# A nanobody interface with a bacterial MIP18 family-like protein

## The starting design

The starting design is a nanobody (VHH) that sits against a helix and a neighbouring strand of a bacterial MIP18 family-like domain-containing protein. All structures and binding changes described here are computational predictions, not experimental observations.

Target sequence: MLSESEVYDALRGVEDPEAGMSIVDLGLVYGVDVTPTRIHVRMTMTSPACPVAPYIVEESVAAIRTAAPGVPDVDVELVWDPPWTPERMSAAARERFGWGGESV

Starting nanobody: AVQLQASGGGFVQPGGSLRLSCAASGFTGSILTTGWFRQAPGKEREFVSAILVGSGSSYYADSVKGRFTISRDNSKNTVYLQMNSLRAEDTATYYCAAKVSFSTSVDLQETYKYWGQGTQVTVSS

A model of the two together, with the target as the first chain:
Amino acid sequence: MLSESEVYDALRGVEDPEAGMSIVDLGLVYGVDVTPTRIHVRMTMTSPACPVAPYIVEESVAAIRTAAPGVPDVDVELVWDPPWTPERMSAAARERFGWGGESV
Amino acid sequence: AVQLQASGGGFVQPGGSLRLSCAASGFTGSILTTGWFRQAPGKEREFVSAILVGSGSSYYADSVKGRFTISRDNSKNTVYLQMNSLRAEDTATYYCAAKVSFSTSVDLQETYKYWGQGTQVTVSS
């Protein structure tokens, strides 16, 4: 049975194409629930109007199916509460942006 | 909130065609999957077809494969179900539904959060 941390490892391979960073490092993954028959991921986007959200969700399902091919039900859900903030980014992501995401 | 409006039902002879429409309004940016379900009198509601917003991948119940085609017009937030070679057993109320997730279980109606009013399809001589 795939562990929660192994699911996060699979999701690290999924990048937001606009940020060029892993969705895990951006703090977009809010939670993962694993059972022998189901993996359920709750994730968000940096904004509600994100045009790449369907792409990211579909890639996330594909990554999990590759890592856990025996699990019949993989469901990736978009959630908007709480709203995403830059404080959700990993330490590595914050270093890349110079803390607080102020580089641009 | 998302609101769905199904339309395009009617009366048709066996072998005929109809095209159903499901127009979405409200906060539609969260919709990732749109599907069609149908319910004949005295029967449970059953899956007909679904389409993913991202890839446009489509899914069909075995009973409609080769006869029905689902499609999406991104500019209008509208999903269509083209129903060809209609049969008497296709008579039902057709419902469109949407969900804010993508799952490998696209046919499970309990995963769909938003439901439209039904549109009646009647196939009879």

Residues are numbered sequentially along each chain, not by an antibody scheme.

The binder's CDR3 loop runs along the target strand, where its Val100, Phe102 and Thr104 form backbone-to-backbone hydrogen bonds with target Leu78, Val76 and Val74, respectively. CDR2 meets the target helix at Pro54 and Glu58. From CDR1, Leu32 rests between the helix and the strand, and Phe27 lies against target Pro48. Each trial makes one mutation in the template, meaning the best binder design up to that point.

## The CDR1 and CDR3 surfaces

Trial 1 puts tyrosine in place of Gly29 in CDR1, and predicted affinity is essentially unchanged. The glycine has no stable contact with the target, whereas the tyrosine reaches target Ala49. This added contact brings no evident benefit, and the mutation is not kept.

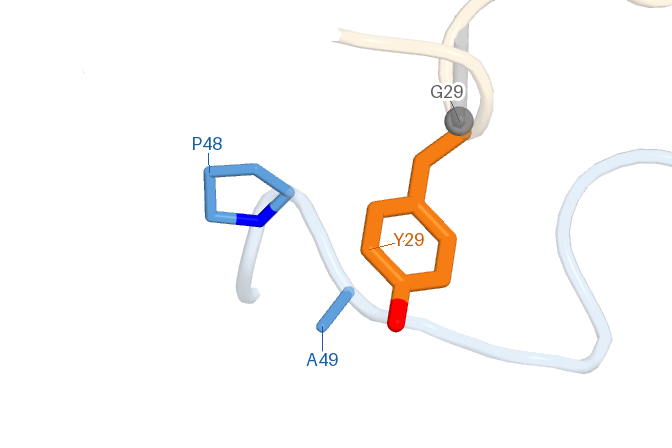
Tyrosine in place of binder Gly29 near target Pro48 and Ala49, with the old residue in gray, the new side chain in orange and target residues in blue. Only one of the repeated predictions is pictured each time, with dashes for its possible hydrogen bonds; the text counts only contacts that most of the models share.

In trial 2, tyrosine in place of Ser103 in CDR3 gives a poorer predicted binder. The serine lies against Asp75 on the target strand, but the tyrosine cannot be placed reliably. A large ring may be hard to accommodate where the two backbones run so close together. The template keeps serine.

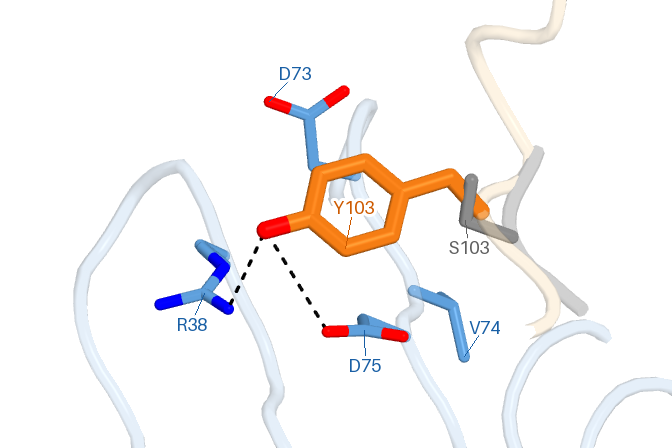
Tyrosine in place of binder Ser103, with target Arg38, Asp73, Val74 and Asp75.

With tyrosine in place of Leu32 in CDR1, trial 3 underperforms in silico. Leucine sits on a nonpolar patch formed by target Pro54, Val57 and Leu78, while the position of the tyrosine is uncertain. The patch plausibly suits an aliphatic side chain better than a longer, rigid aromatic one, and leucine stays.

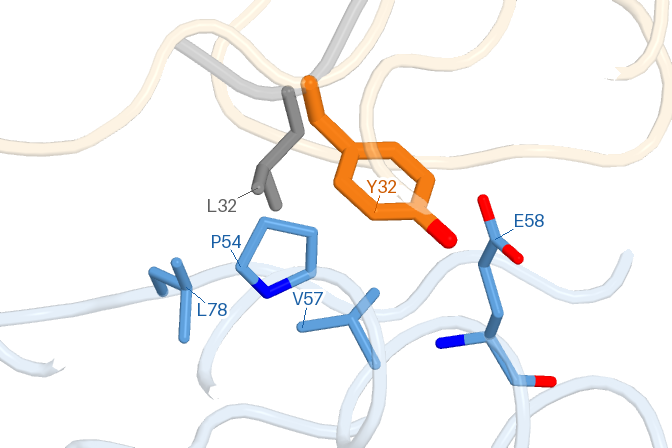
Tyrosine in place of binder Leu32, with target Pro54, Val57, Glu58 and Leu78.

Trial 4 tests lysine in place of Ser101 in CDR3, and predicted affinity falls. The serine hydrogen-bonds to target Asp75 and touches target Glu77. Lysine would seem to complement these acidic residues, yet it takes up no well-defined position. The short hydroxyl side chain, which is retained, may be worth more here than an opposite charge on a long tether.

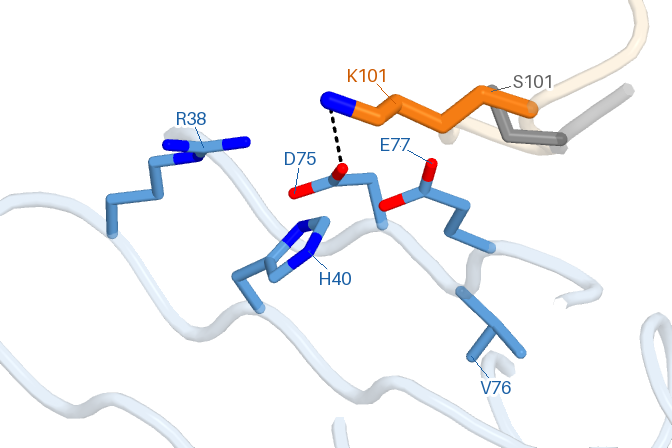
Lysine in place of binder Ser101, with target Arg38, His40, Asp75, Val76 and Glu77.

Tryptophan in place of Thr104 in CDR3, in trial 5, is predicted to bind more weakly. The threonine rests against target Arg65 and hydrogen-bonds to the backbone of target Pro72 and Val74. Tryptophan has no dependable placement in the model. It lacks the hydroxyl and is much bulkier, and either difference could account for the loss. Threonine remains.

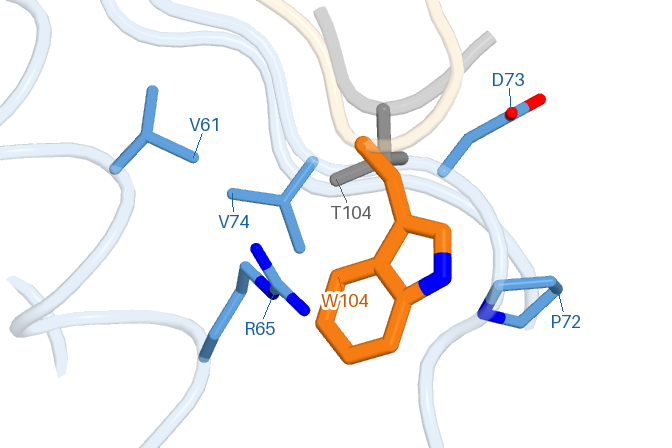
Tryptophan in place of binder Thr104, with target Val61, Arg65, Pro72, Asp73 and Val74.

## CDR2 and the target helix

Trial 6 introduces arginine in place of Gly54 in CDR2, and the modelled interface deteriorates. The glycine backbone hydrogen-bonds to target Glu58, whereas the contacts of the arginine cannot be assigned with confidence. The loop's close approach to the helix may leave little room for a side chain, and the mutation is dropped.

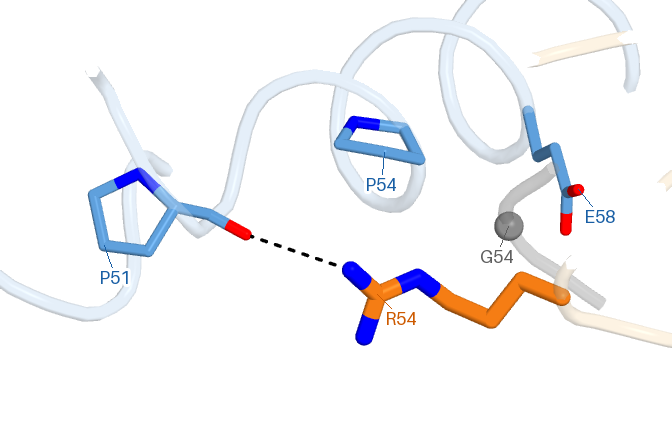
Arginine in place of binder Gly54, with target Pro51, Pro54 and Glu58.

Lysine in place of Gly54, in trial 7, also makes a poorer predicted binder. Where glycine has its backbone bond to target Glu58, lysine has no clear arrangement. Neither positive side chain appears to profit from the nearby carboxylate, so the starting design is still the template.

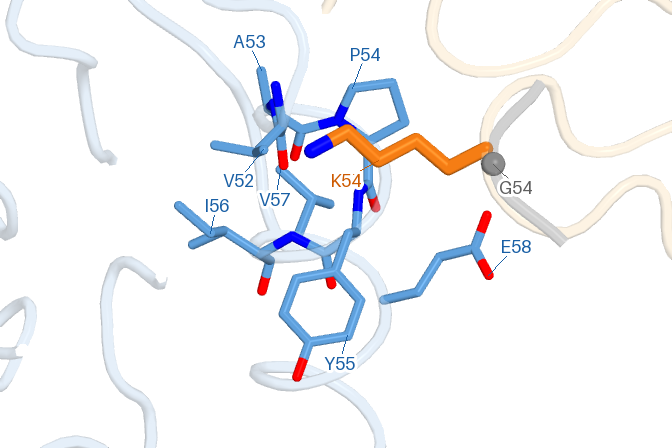
Lysine in place of binder Gly54, with the variant laid onto the earlier design's pose beside target Val52 through Glu58.

## CDR3 near Asp73 and the CDR1 loop

Trial 8 places arginine in place of Ser105 in CDR3, and predicted affinity rises. The serine only grazes target Pro72 and Asp73. The arginine lies against Asp73, and binder Ser103 gains a hydrogen bond to the same residue. Greater reach and a positive charge probably suit this acidic end of the strand, although no salt bridge is modelled. Arg105 enters the template.

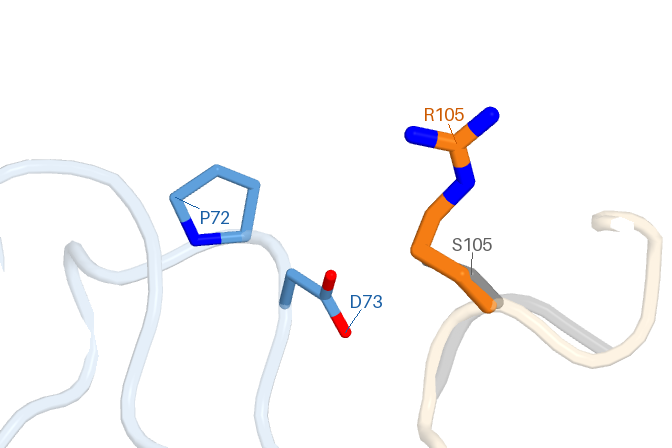
Arginine in place of binder Ser105, with target Pro72 and Asp73.

Trial 9 repeats tyrosine in place of Gly29 on the new template, and the two designs perform alike in silico. Unlike glycine, the tyrosine touches target Pro48 and Ala49, and binder Phe27 picks up a contact with target Trp80. Extra contact in this region again fails to translate into a predicted gain, so glycine is retained.

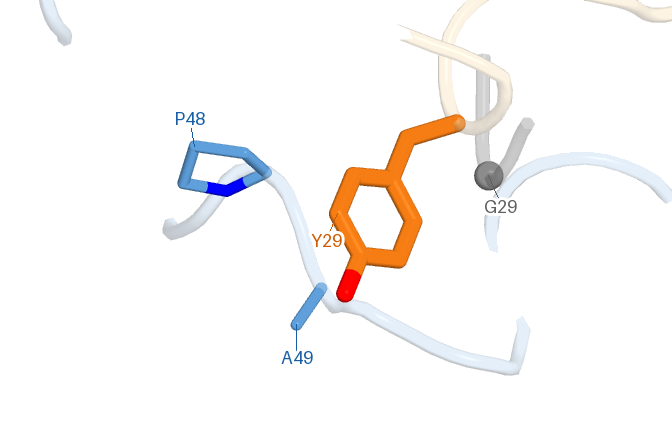
Tyrosine in place of binder Gly29, with target Pro48 and Ala49.

In trial 10, glycine in place of Ser30 in CDR1 leaves predicted binding about where it was. Serine makes marginal contact with target Leu78 and Trp80, and glycine only brushes Leu78. Binder Leu52 also loses its contact with target Glu58. The serine side chain seems to contribute little, and the template is unaltered.

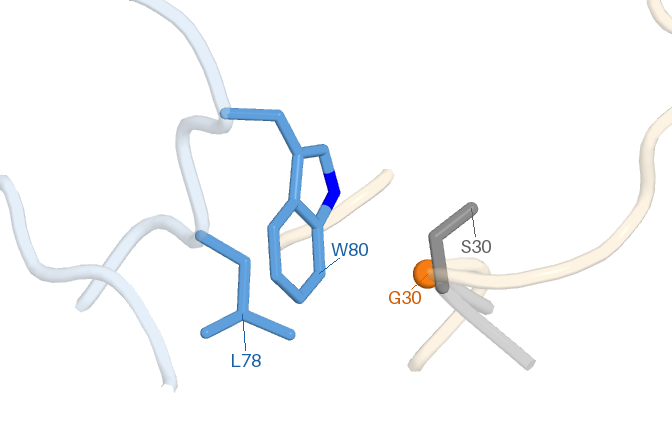
Glycine in place of binder Ser30, with target Leu78 and Trp80.

Trial 11 returns to tyrosine in place of Leu32, now alongside Arg105, and the variant is predicted to bind far more weakly. Leucine's packing against target Pro54, Val57 and Leu78 again gives way to an unresolved arrangement. A loss on both templates suggests a local mismatch with this patch, and the mutation is discarded.

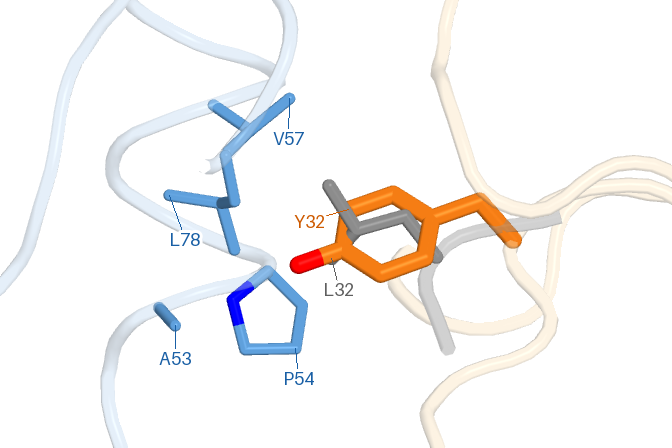
Tyrosine in place of binder Leu32, with target Ala53, Pro54, Val57 and Leu78.

With threonine in place of Ser30 in trial 12, predicted affinity holds steady. Threonine, larger by a methyl group, settles against target Trp80, which serine only skims along with Leu78. Serine stays, and the similar results for all three residues suggest a position that tolerates a range of small amino acids.

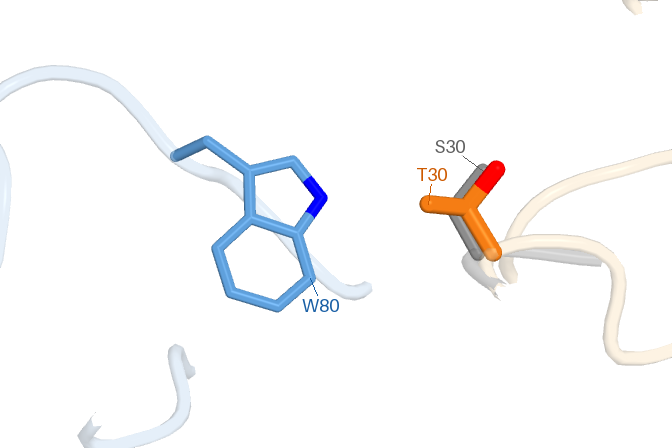
Threonine in place of binder Ser30, with target Trp80.

## CDR3 along the target strand

Trial 13 puts serine in place of Val100 in CDR3, and the modelled interface improves greatly. Both residues make the same backbone pairing with target Leu78. The difference appears elsewhere, as binder Lys113 forms a salt bridge with target Glu77. Removing the branched valine may let the loop settle so that these charges meet, though the contacts do not establish this. Ser100 is carried forward with Arg105.

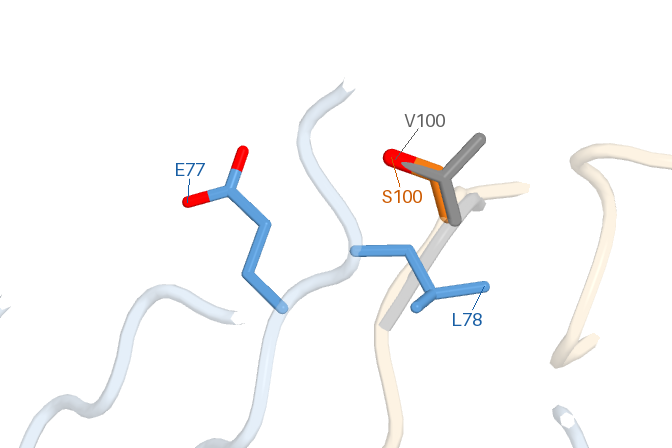
Serine in place of binder Val100, with target Glu77 and Leu78.

Valine in place of Phe102 in CDR3, in trial 14, yields a much better predicted binder. Phenylalanine touches Glu58 and Val61 on the target helix while its backbone pairs with target Val76. Valine preserves these contacts and adds target Val57. Binder Thr104 also gains packing against target Val74, while the hydrogen bond from binder Ser103 to target Asp73 is lost. Valine is compact and favors strand conformations, so it probably fits more snugly between helix and strand. Val102 joins the template.

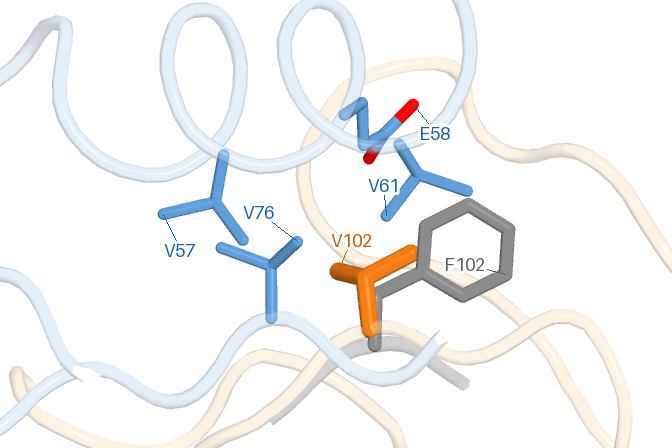
Valine in place of binder Phe102, with target Val57, Glu58, Val61 and Val76.

## The surface around target Pro54 and Leu78

Trial 15 tests isoleucine in place of Gly54 in CDR2, and predicted affinity falls sharply. Isoleucine touches target Pro54 but loses the backbone hydrogen bond that glycine makes to target Glu58. Binder Leu52 also loses contact with Glu58. The branched side chain may push the loop out of position on the helix, and glycine is kept.

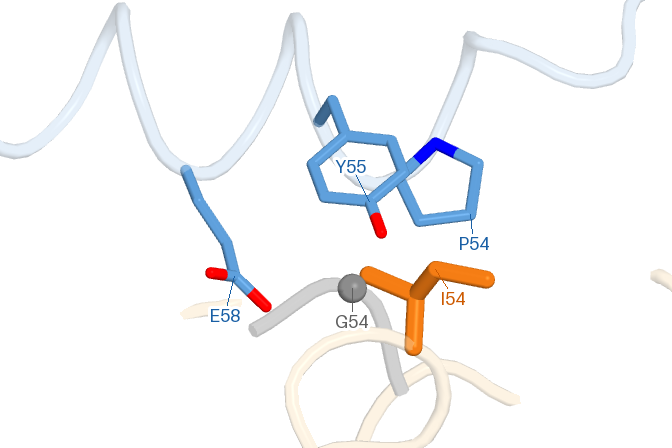
Isoleucine in place of binder Gly54, with target Pro54, Tyr55 and Glu58.

In trial 16, methionine in place of Ser100 performs on a par with the template in silico. The backbone bond to target Leu78 persists. Binder Phe27 regains a contact with target Pro48 that the template now lacks, and binder Ser30 hydrogen-bonds to target Trp80. Serine stays, but since a long nonpolar residue does as well, its advantage is unlikely to come from small size or polarity alone. What may matter is that both residues lack valine's branch next to the backbone.

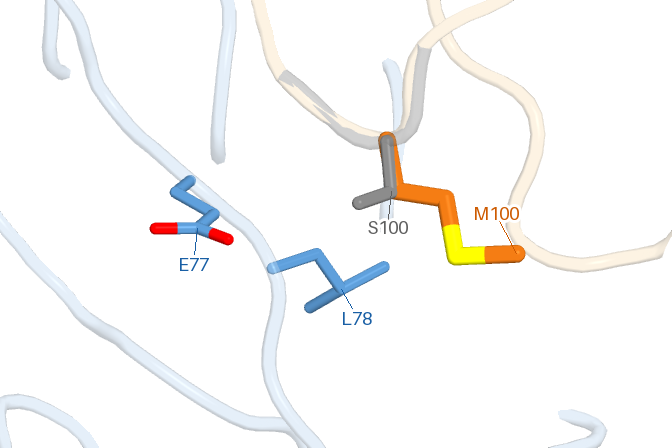
Methionine in place of binder Ser100, with target Glu77 and Leu78.

Phenylalanine in place of Leu32 in CDR1, in trial 17, underperforms in silico. The ring keeps leucine's contacts with target Pro54, Val57 and Leu78 and adds target Ala53, so lost contacts do not explain the result. Since phenylalanine and tyrosine both fare worse, aromatic bulk or shape is a likelier cause than the tyrosine hydroxyl alone. Leucine is retained.

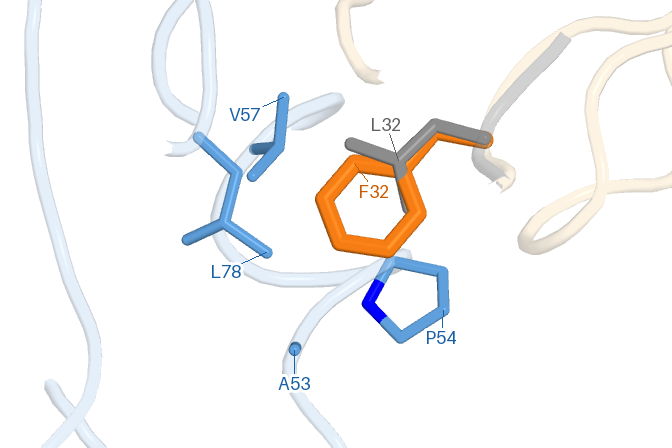
Phenylalanine in place of binder Leu32, with target Ala53, Pro54, Val57 and Leu78.

Trial 18 applies lysine in place of Gly54 to the current template, and the variant is predicted to bind more weakly. This time lysine has a defined position against target Pro54, Tyr55 and Glu58, and it keeps the backbone hydrogen bond to Glu58. Loss of that bond therefore cannot explain every result at this site. Crowding, or a backbone conformation that glycine adopts more easily, would fit arginine, isoleucine and lysine alike. The template keeps glycine.

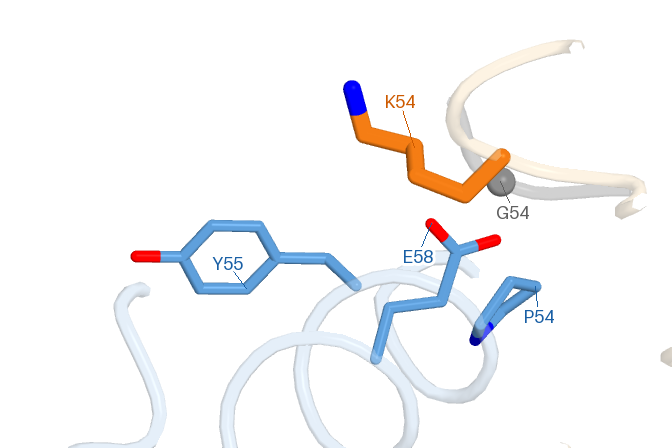
Lysine in place of binder Gly54, with target Pro54, Tyr55 and Glu58.

## The whole interface

The best design overall is the variant from trial 14, with serine in place of Val100, valine in place of Phe102 and arginine in place of Ser105, all in CDR3. It is predicted to bind far more tightly than the starting design, and its interface is modelled with confidence.

Final nanobody: AVQLQASGGGFVQPGGSLRLSCAASGFTGSILTTGWFRQAPGKEREFVSAILVGSGSSYYADSVKGRFTISRDNSKNTVYLQMNSLRAEDTATYYCAAKSSVSTRVDLQETYKYWGQGTQVTVSS

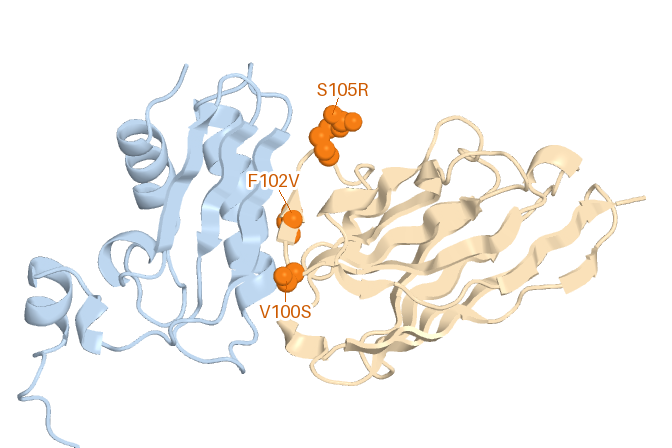
The final complex, with the target in pale blue, the binder in pale orange and the side chains of binder Ser100, Val102 and Arg105 as orange spheres.

The predictions favor a binder whose CDR3 pairs with the target strand through the backbone at positions 100, 102 and 104. Along this stretch they prefer serine or methionine to valine at 100, and a compact valine to phenylalanine at 102, facing the helix. Short hydroxyl residues suit positions 101, 103 and 104, where the larger replacements tested all lower predicted affinity. Positive charge appears useful in specific places, with binder Arg105 beside target Asp73 and binder Lys113 paired with target Glu77.

Outside CDR3, the predictions favor leucine at binder position 32 on the nonpolar patch, and glycine at 54, which joins binder Ser55 in hydrogen-bonding to target Glu58. Binder positions 29 and 30 are largely indifferent to the mutations tested, even when contacts are added. The choices to avoid, by these predictions, are aromatic rings at binder positions 32, 102, 103 and 104, bulky side chains at 54, and a long positive side chain at 54 or 101, despite the acidic target residues nearby.